Q: The target is an HTH merR-type domain-containing protein from unclassified Lentisphaerota.

Target sequence: MYNIETLAKLAGISRRAVRFYIQRGLLSPPEGQARGAYYTEKHLERLKEILKLSGQGVPLQKMNSVLDGGLKIKEEGAVYRVDGGVRKSRWERVEILKGVELHFYPNLLDEDDLSKIKNFISKIAGEKD

Starting minibinder: SSEFEAYDREVNRLMSLALEAARAGNKELGREYFDEFAVLTNYYLSIDDEQERFAEEFRRALA

Backbone model:
């Protein structure tokens, strides 16, 4: 179990570089939550593979295909933004990101659904560069 | 990689410009640079001591 500082030190890179690889979808996000977030040996192994390919001149865009054996798991399915209409009813309200809220009928979305939506929104924000 | 190096330069550029604008009293320009930094780095979704120290310094400069 590593914090980000230890992971970065073991890989010989900066913490910013570790976060960059997470943002670009090459390295999984940390396990746990917030201040209890941690990294595993799988993160370290993946990071070493990324750095090896980087040293060989492999573009970031191609690294997932190389490492995952050509599996195309980065293409999203039909993931749609859930629109709430104006209704006289009970609502669940979740702030997914600062300034972004979802309003939906009770029990319409579970935690797994919300995680997928949050990941999709985060992915879009990271890809707009 | 060169892609990370370009990212690293842009993050540093945005942090510097946000602080410079805020310290010069140009609050709107400072916030524009901070917002670009926040989007580029996913600031609101991450926990990073360096980013929080910068954000605190920026907020202090806006006051």
């Amino acid at each position: 179990m590593y914090n980000i500082e230890t992971l970065a030190k073991l890989a010989g890179i900066s913490r910013r570089a570790v976060r960059f690889y997470i943002q670009r979808g090459l390295l999984s996000p940390p396990e746990g939550q917030a201040r209890g977030a941690y990294y595993t040996e799988k993160h370290l192994e993946r990071l070493k593979e990324i750095l090896k390919l980087s040293g060989q001149g492999v573009p970031l865009q191609k690294m997932n295909s190389v490492l995952d054996g050509g599996l195309k798991i980065k293409e999203e399915g039909a993931v749609y933004r859930v629109d709430g209409g104006v209704r006289k009813s009970r609502w669940e309200r979740v702030e997914i990101l600062k300034g972004v809220e979802l309003h939906f009928y009770p029990n319409l979305l579970d935690e797994d659904d919300l995680s997928k939506i949050k990941n999709f929104i985060s992915k879009i924000a990271g890809e707009k560069d | 990689s060169s892609e990370f190096e370009a990212y690293d330069r842009e993050v540093n550029r945005l942090m510097s410009l946000a602080l410079e604008a805020a310290r010069a009293g140009n609050k709107e320009l400072g916030r524009e640079y901070f917002d670009e930094f926040a989007v580029l780095t996913n600031y609101y979704l991450s926990i990073d001591d360096e980013q929080e120290r910068f954000a605190e310094e920026f907020r202090r400069a806006l006051a």

A: Every structure and outcome here is a computed prediction, not a laboratory measurement.

Q: In the first trial, is the design predicted to bind worse after F4R/Y7D?

A: Yes, far worse. The binder's Phe4 and Tyr7, in its first helix, both lie against target Arg16 and Phe20, and Phe4 also meets target Ala17. The variant has no reliable pose. Replacing both rings with charges probably removes the nonpolar cover this patch favors.

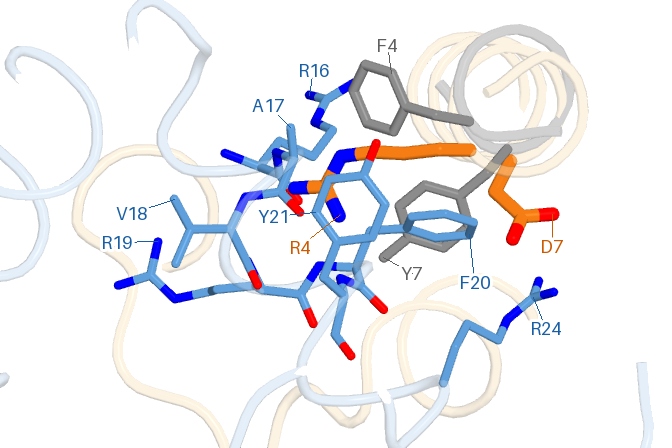
F4R/Y7D on the earlier pose near target Arg16, Ala17 and Phe20, with old side chains gray, new ones orange and target residues blue. Each close-up shows one of several predicted models, with close polar atoms joined by dashes; the description keeps to bonds found in a majority of the models.

Q: Does N12K/T41S retain less predicted affinity than the starting design?

A: No, about the same, and it is not kept. Binder Asn12 hydrogen-bonds to target Arg16, whereas Lys12 rests against it, bringing like charges together. In the second helix, Thr41 only grazes target Gln23, while Ser41 makes a backbone hydrogen bond to target Arg19. The pose shifts, and gains and losses may cancel.

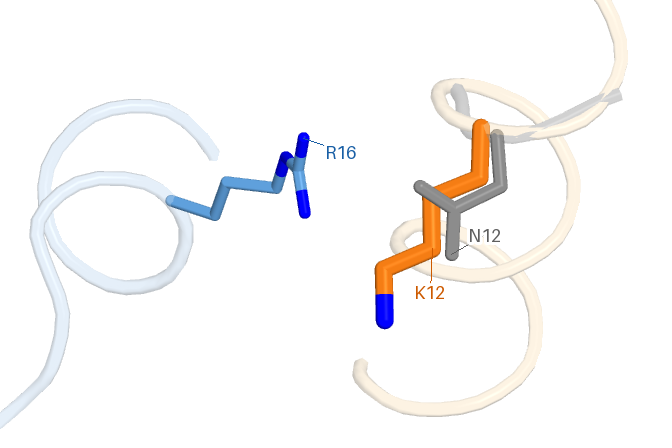
N12K beside target Arg16, with the old binder laid onto the new pose.

Q: Tell me whether T41S/L45K gains or loses predicted affinity.

A: It loses a great deal. Binder Leu45, in the loop after the second helix, has no steady target contact, and the variant cannot be placed with confidence, so contacts do not explain this. Since T41S is tolerated alongside N12K, the new lysine is the likelier cause.

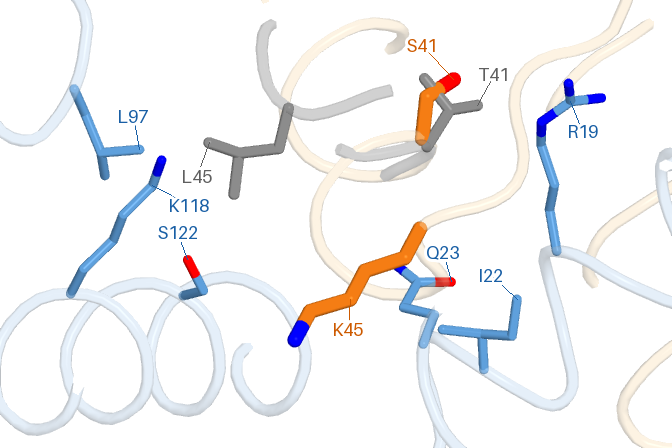
T41S/L45K on the earlier pose near target Arg19, Gln23 and Lys118.

Q: Say whether I47K/D48K hurts or helps modelled binding.

A: It hurts badly. In the binder's loop, Ile47 contacts target Ala34 and makes a backbone hydrogen bond to target Arg19, with which binder Asp48 forms a salt bridge. No dependable pose emerges with the lysines, which remove that acid and probably repel the arginine.

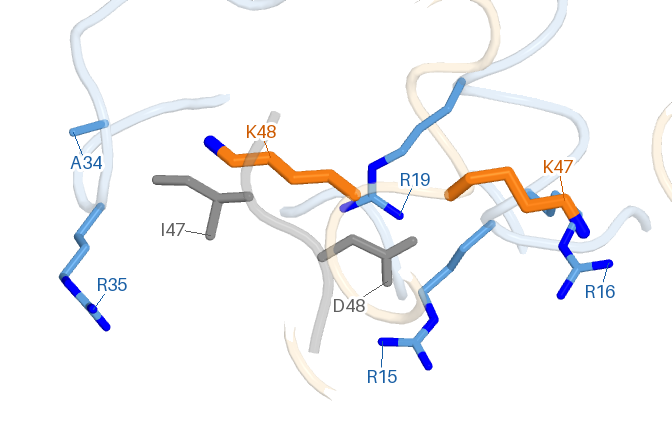
I47K/D48K on the earlier pose near target Arg15, Arg19 and Ala34.

Q: Is the binder expected to be worse after Y44A/S46I?

A: Yes, it binds worse in the prediction. Binder Tyr44 has no consistent partner, Ser46 only brushes target Arg19, and the variant's placement is uncertain. Contacts offer little explanation, though the loop's shape may change.

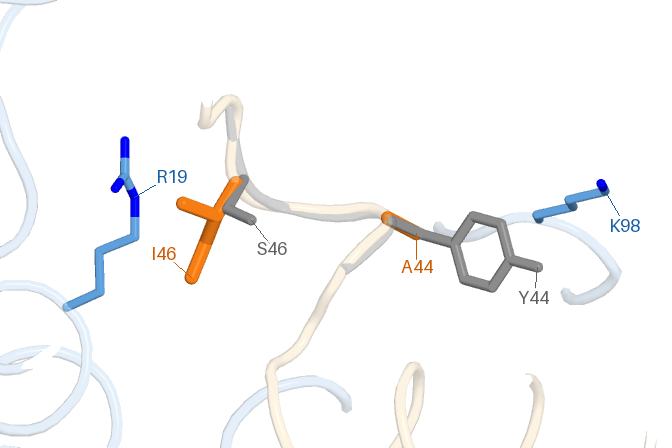
Y44A/S46I on the earlier pose near target Arg19 and Lys98.

Q: Does E3S/Y7W retain less affinity than the best design so far?

A: Yes, it is predicted to retain far less. Binder Glu3 touches target Leu60 and hydrogen-bonds to its backbone, while Tyr7 covers target Arg16 and Phe20. Serine may be too short or tryptophan too bulky, but the variant gives no trustworthy pose, and the two effects cannot be separated.

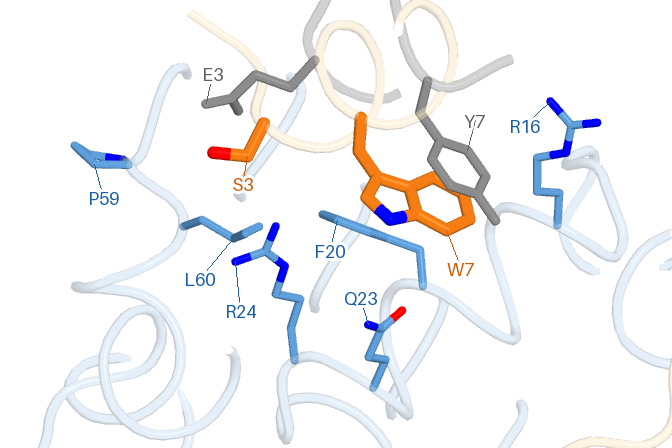
E3S/Y7W near target Arg16, Phe20 and Leu60.

Q: Does E3Q/L45F gain or lose affinity?

A: It loses predicted affinity. Glutamine keeps the length of binder Glu3, beside target Leu60, but drops its charge. Phenylalanine enlarges a loop residue that lacks a steady partner. With the new pose unresolved, either could be responsible.

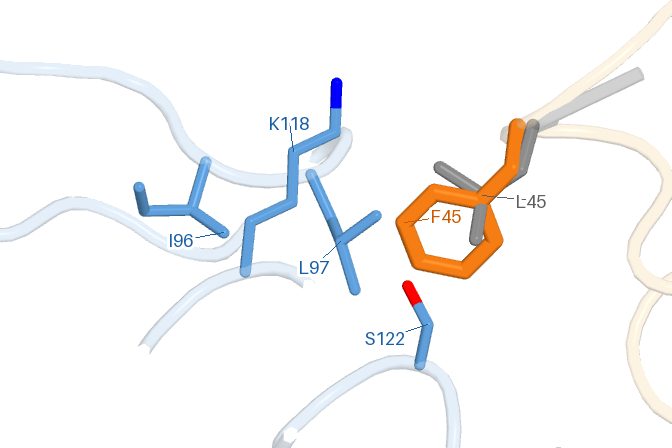
L45F on the earlier pose near target Leu97, Lys118 and Ser122.

Q: Does D8N/T41S hurt or help?

A: It helps predicted binding, and this becomes the best design so far. Binder Asp8 has a salt bridge and a backbone hydrogen bond to target Arg16; Asn8 holds that arginine by a hydrogen bond. Ser41 again makes a backbone hydrogen bond to target Arg19. The pose shifts, so binder Glu3 pairs with target Arg24, and binder Tyr7 leaves target Arg16 and meets Gln23. The new seating may outweigh the lost bridge, though neither mutation is tested alone.

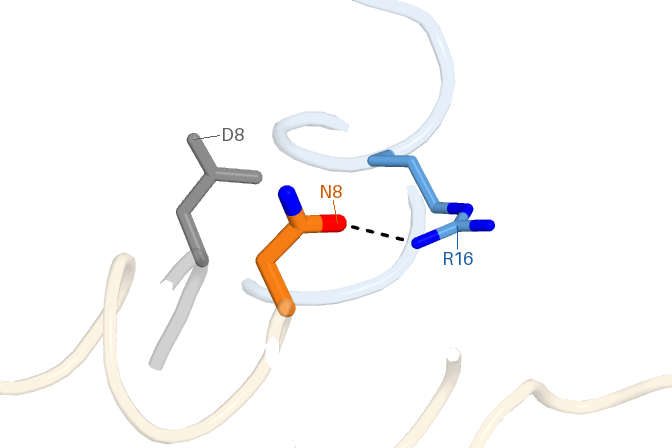
D8N beside target Arg16.

Q: With those two carried forward, is the binder worse after L45Y/D48I?

A: Yes, predicted binding is much worse. Binder Leu45 now shares a backbone hydrogen bond with target Ala34, and Asp48 forms salt bridges with target Arg15 and Arg19. The variant finds no convincing pose. Isoleucine cannot replace those bridges, a plausible cause, though tyrosine may also disturb the loop.

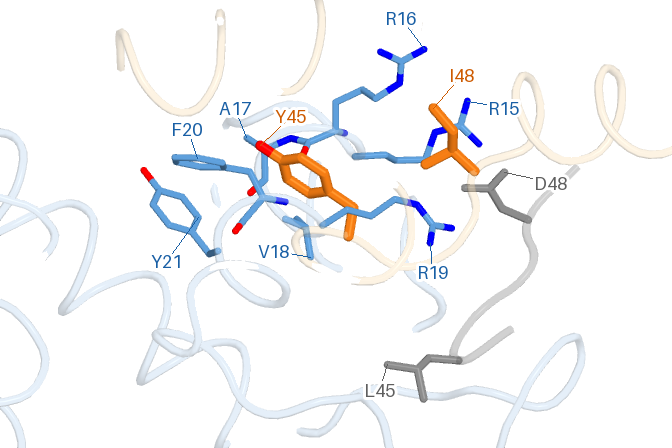
L45Y/D48I on the earlier pose near target Arg15 and Arg19.

Q: Does F4M/Y44F retain less predicted affinity?

A: Yes, far less. Binder Phe4 sits against target Arg16, Ala17 and Phe20, while Tyr44 just reaches target Ala34. Both mutations look mild, yet the pose becomes unreliable. Flexible methionine may fit less well than a flat ring, or the tyrosine hydroxyl may matter in a way the contacts miss.

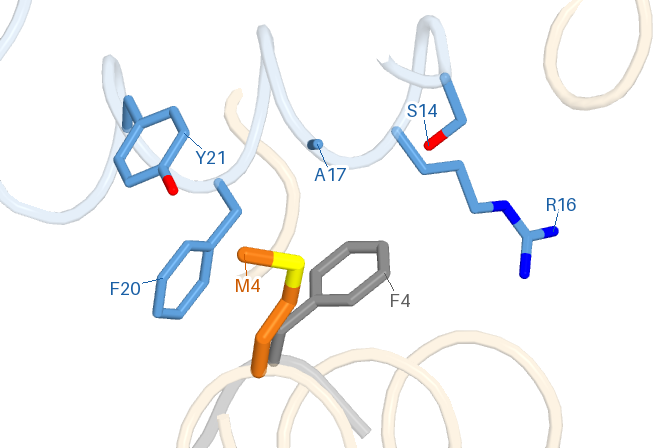
F4M near target Arg16, Ala17 and Phe20.

Q: Tell me whether F4H/L40K gains or loses affinity.

A: It loses heavily in the prediction. Histidine puts a smaller, more polar ring at binder position 4, and lysine adds a charge where binder Leu40 leans on target Gln23. The new contacts are uncertain, but both mutations plausibly weaken nonpolar packing.

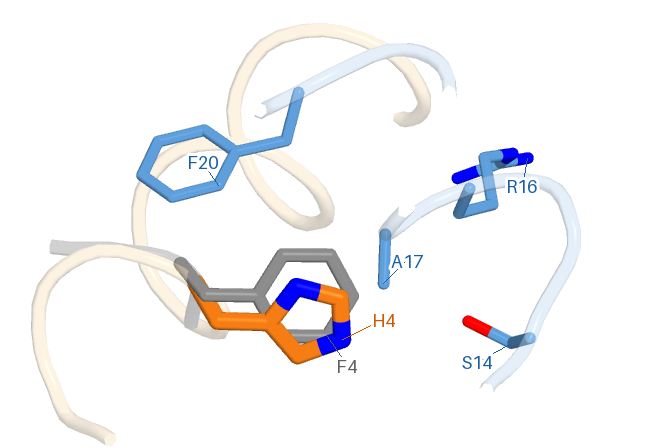
F4H on the earlier pose near target Arg16, Ala17 and Phe20.

Q: Say whether Y44L/I47V hurts or helps.

A: It hurts modelled binding severely. Binder Ile47 nestles against target Ala34, their backbones hydrogen-bonded, and Tyr44 skims the same residue. The variant cannot be positioned reliably. Smaller side chains may support this loop less well, although neither mutation is isolated.

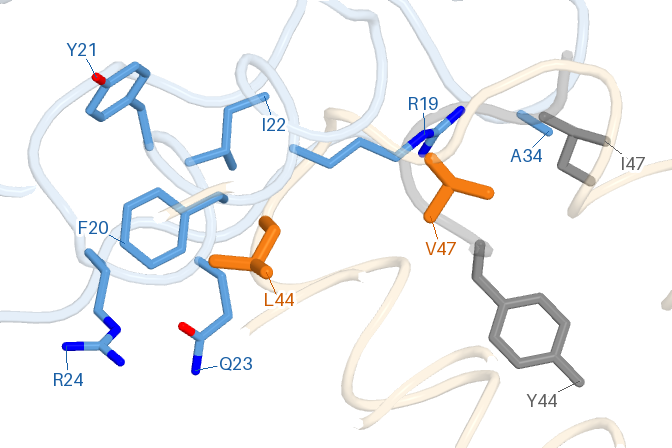
Y44L/I47V on the earlier pose near target Arg19, Gln23 and Ala34.

Q: Is the binder worse after N12D/V39L than the best design so far?

A: No, it is predicted to bind better, and both mutations are kept. The hydrogen bond from binder Asn12 to target Arg16 becomes a salt bridge with Asp12, adding a complementary charge at nearly the same size. Binder position 39 has no steady contact before or after, while binder Asn42 gains packing against target Arg19. The bridge is the clearest explanation, but Leu39 may contribute.

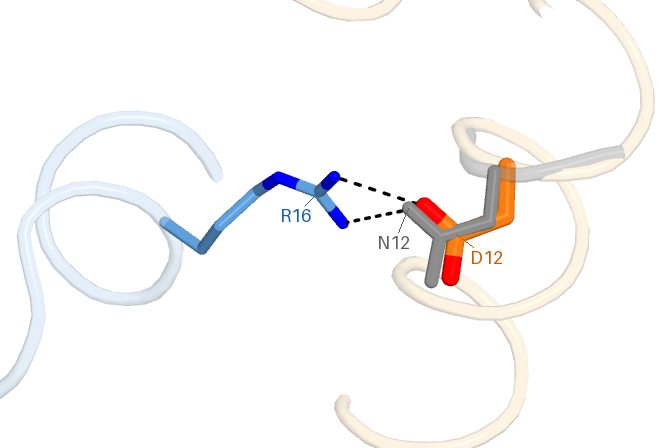
N12D beside target Arg16.

Q: Does D12Y/D49Q retain less affinity than that design?

A: Yes, its computed affinity is far lower. Tyrosine removes binder Asp12's bridge to target Arg16, and glutamine neutralizes Asp49, in the third helix at the edge of target Arg15. No clear pose remains, perhaps because this arginine-rich surface favors those acids.

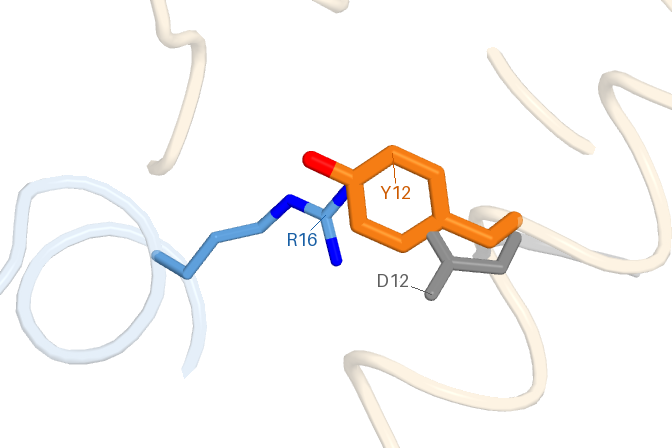
D12Y on the earlier pose beside target Arg16.

Q: Does F4W/L45F gain or lose predicted affinity?

A: It loses a lot. Binder Phe4 fits against target Arg16, Ala17 and Phe20, and Leu45 now touches target Pro30 while keeping its backbone bond to Ala34. Larger side chains may crowd either site, though the variant's pose is too uncertain to tell.

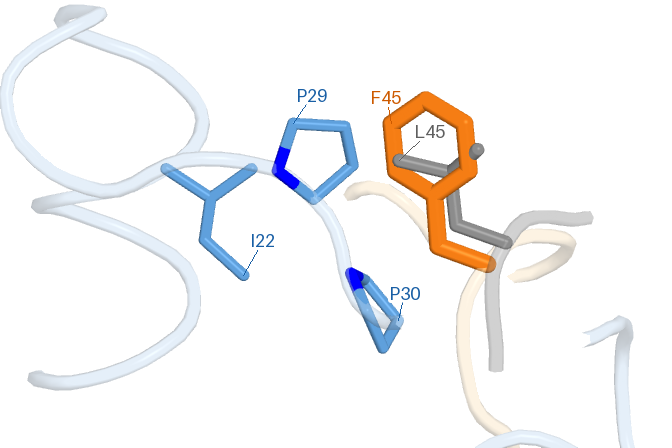
L45F near target Ile22, Pro29 and Pro30.

Q: Does E3A/S46T hurt or help?

A: It hurts predicted binding. Binder Glu3 rests on target Leu60, whereas Ala3 scarcely reaches target Phe20, Arg24 or Leu60. Thr46 preserves Ser46's backbone hydrogen bond to target Arg19. Nearby, binder Asn42 trades packing on that arginine for a hydrogen bond to its backbone, and Ile47 loses contact with target Arg35. Both the shorter reach and the loop adjustment could matter.

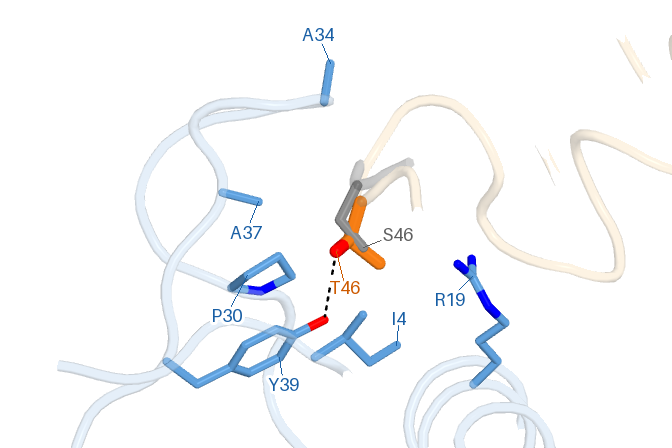
S46T near target Arg19, Ala34 and Tyr39.

Q: Is the binder predicted to be worse after M15K/E50Y?

A: Yes, far worse. Binder Met15 lightly touches target Arg16, and Glu50 forms a salt bridge with it. The variant has no credible placement. Adding a positive charge while removing a negative one probably makes the binder less welcoming to that arginine.

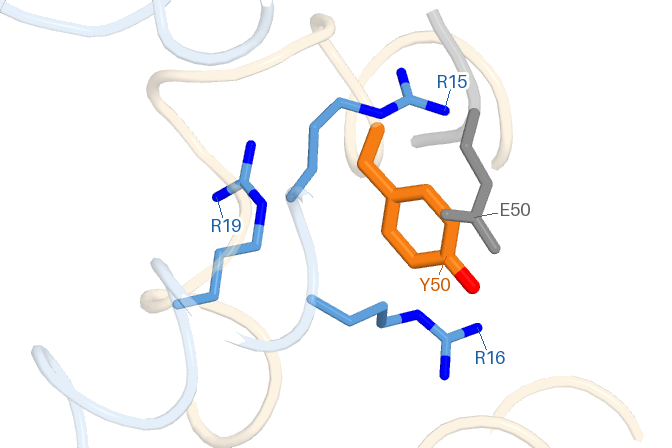
E50Y on the earlier pose near target Arg15, Arg16 and Arg19.

Q: Does F4I/D12S retain less affinity?

A: Yes, much less is predicted. Branched isoleucine replaces the binder's ring against target Arg16, Ala17 and Phe20, and serine gives up Asp12's salt bridge. The pose is undetermined, possibly because target Arg16 loses a packing partner and a charge partner together.

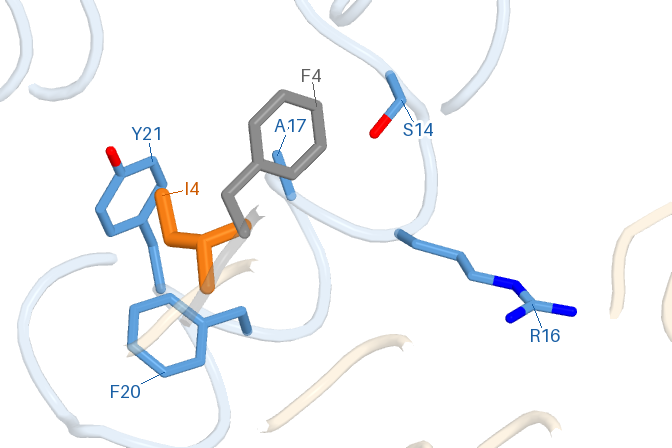
F4I near target Arg16, Ala17 and Phe20.

Q: Tell me whether E52D/A55V gains or loses affinity.

A: It gains a great deal of predicted affinity, and both mutations are kept. In the binder's third helix, Asp52 maintains Glu52's salt bridge to target Arg35 with a shorter side chain. Neither Ala55 nor Val55 steadily contacts the target. Binder Asp49 gains a bridge to target Arg15, while Asn42 and Asp48 lose packing on target Arg19 and Arg15, respectively. The helix may sit more favorably, but these modest changes do not fully explain so large a gain.

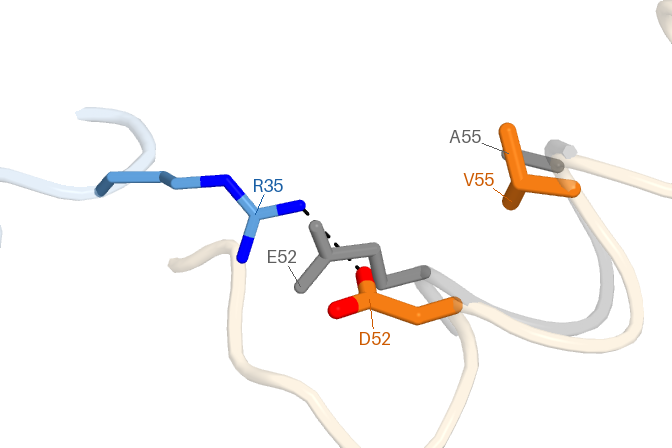
E52D/A55V with target Arg35, the old binder laid onto the new pose.

Q: Which design is best overall?

A: The one carrying D8N/N12D/V39L/T41S/E52D/A55V, which has a confidently modelled interface and is predicted to bind far better than the start.

Its sequence: SSEFEAYNREVDRLMSLALEAARAGNKELGREYFDEFALLSNYYLSIDDEQDRFVEEFRRALA

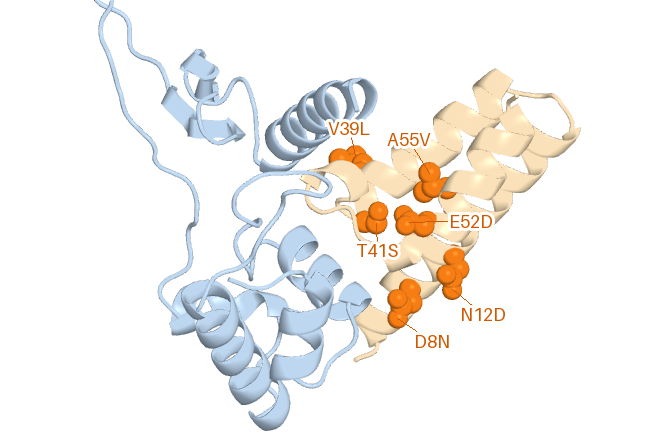
The whole final complex, with the target pale blue, the binder pale orange and side chains that differ from the start as orange spheres.

Q: What does this target want from a binder?

A: The predictions favor acids facing its arginines, beside a patch of aromatic packing. Because mutations come in pairs, preferences at single positions are inferences.

In the binder's first helix, they favor Phe4 against target Arg16, Ala17 and Phe20, Tyr7 against target Phe20 and Gln23, and a long Glu3 reaching target Leu60 and Gln61. Neutral Asn8, nonpolar Val11 and acidic Asp12 surround target Arg16.

Further along, binder Ser41, Asn42 and Ser46 make backbone hydrogen bonds to target Arg19, while Tyr44, Leu45 and Ile47 bond backbone to backbone with target Ala34, so preserving the loop's shape appears important. Binder Asp48 then pairs with target Arg15 and Arg19, Asp49 with target Arg15, and Asp52 with target Arg35.

The predictions disfavor variants that replace binder Glu3, Phe4 or Tyr7, put lysine in the loop, resize its hydrophobic residues, or strip the acids at positions 12, 48 and 50. The favored mutations are all conservative in size and leave the aromatic residues in place.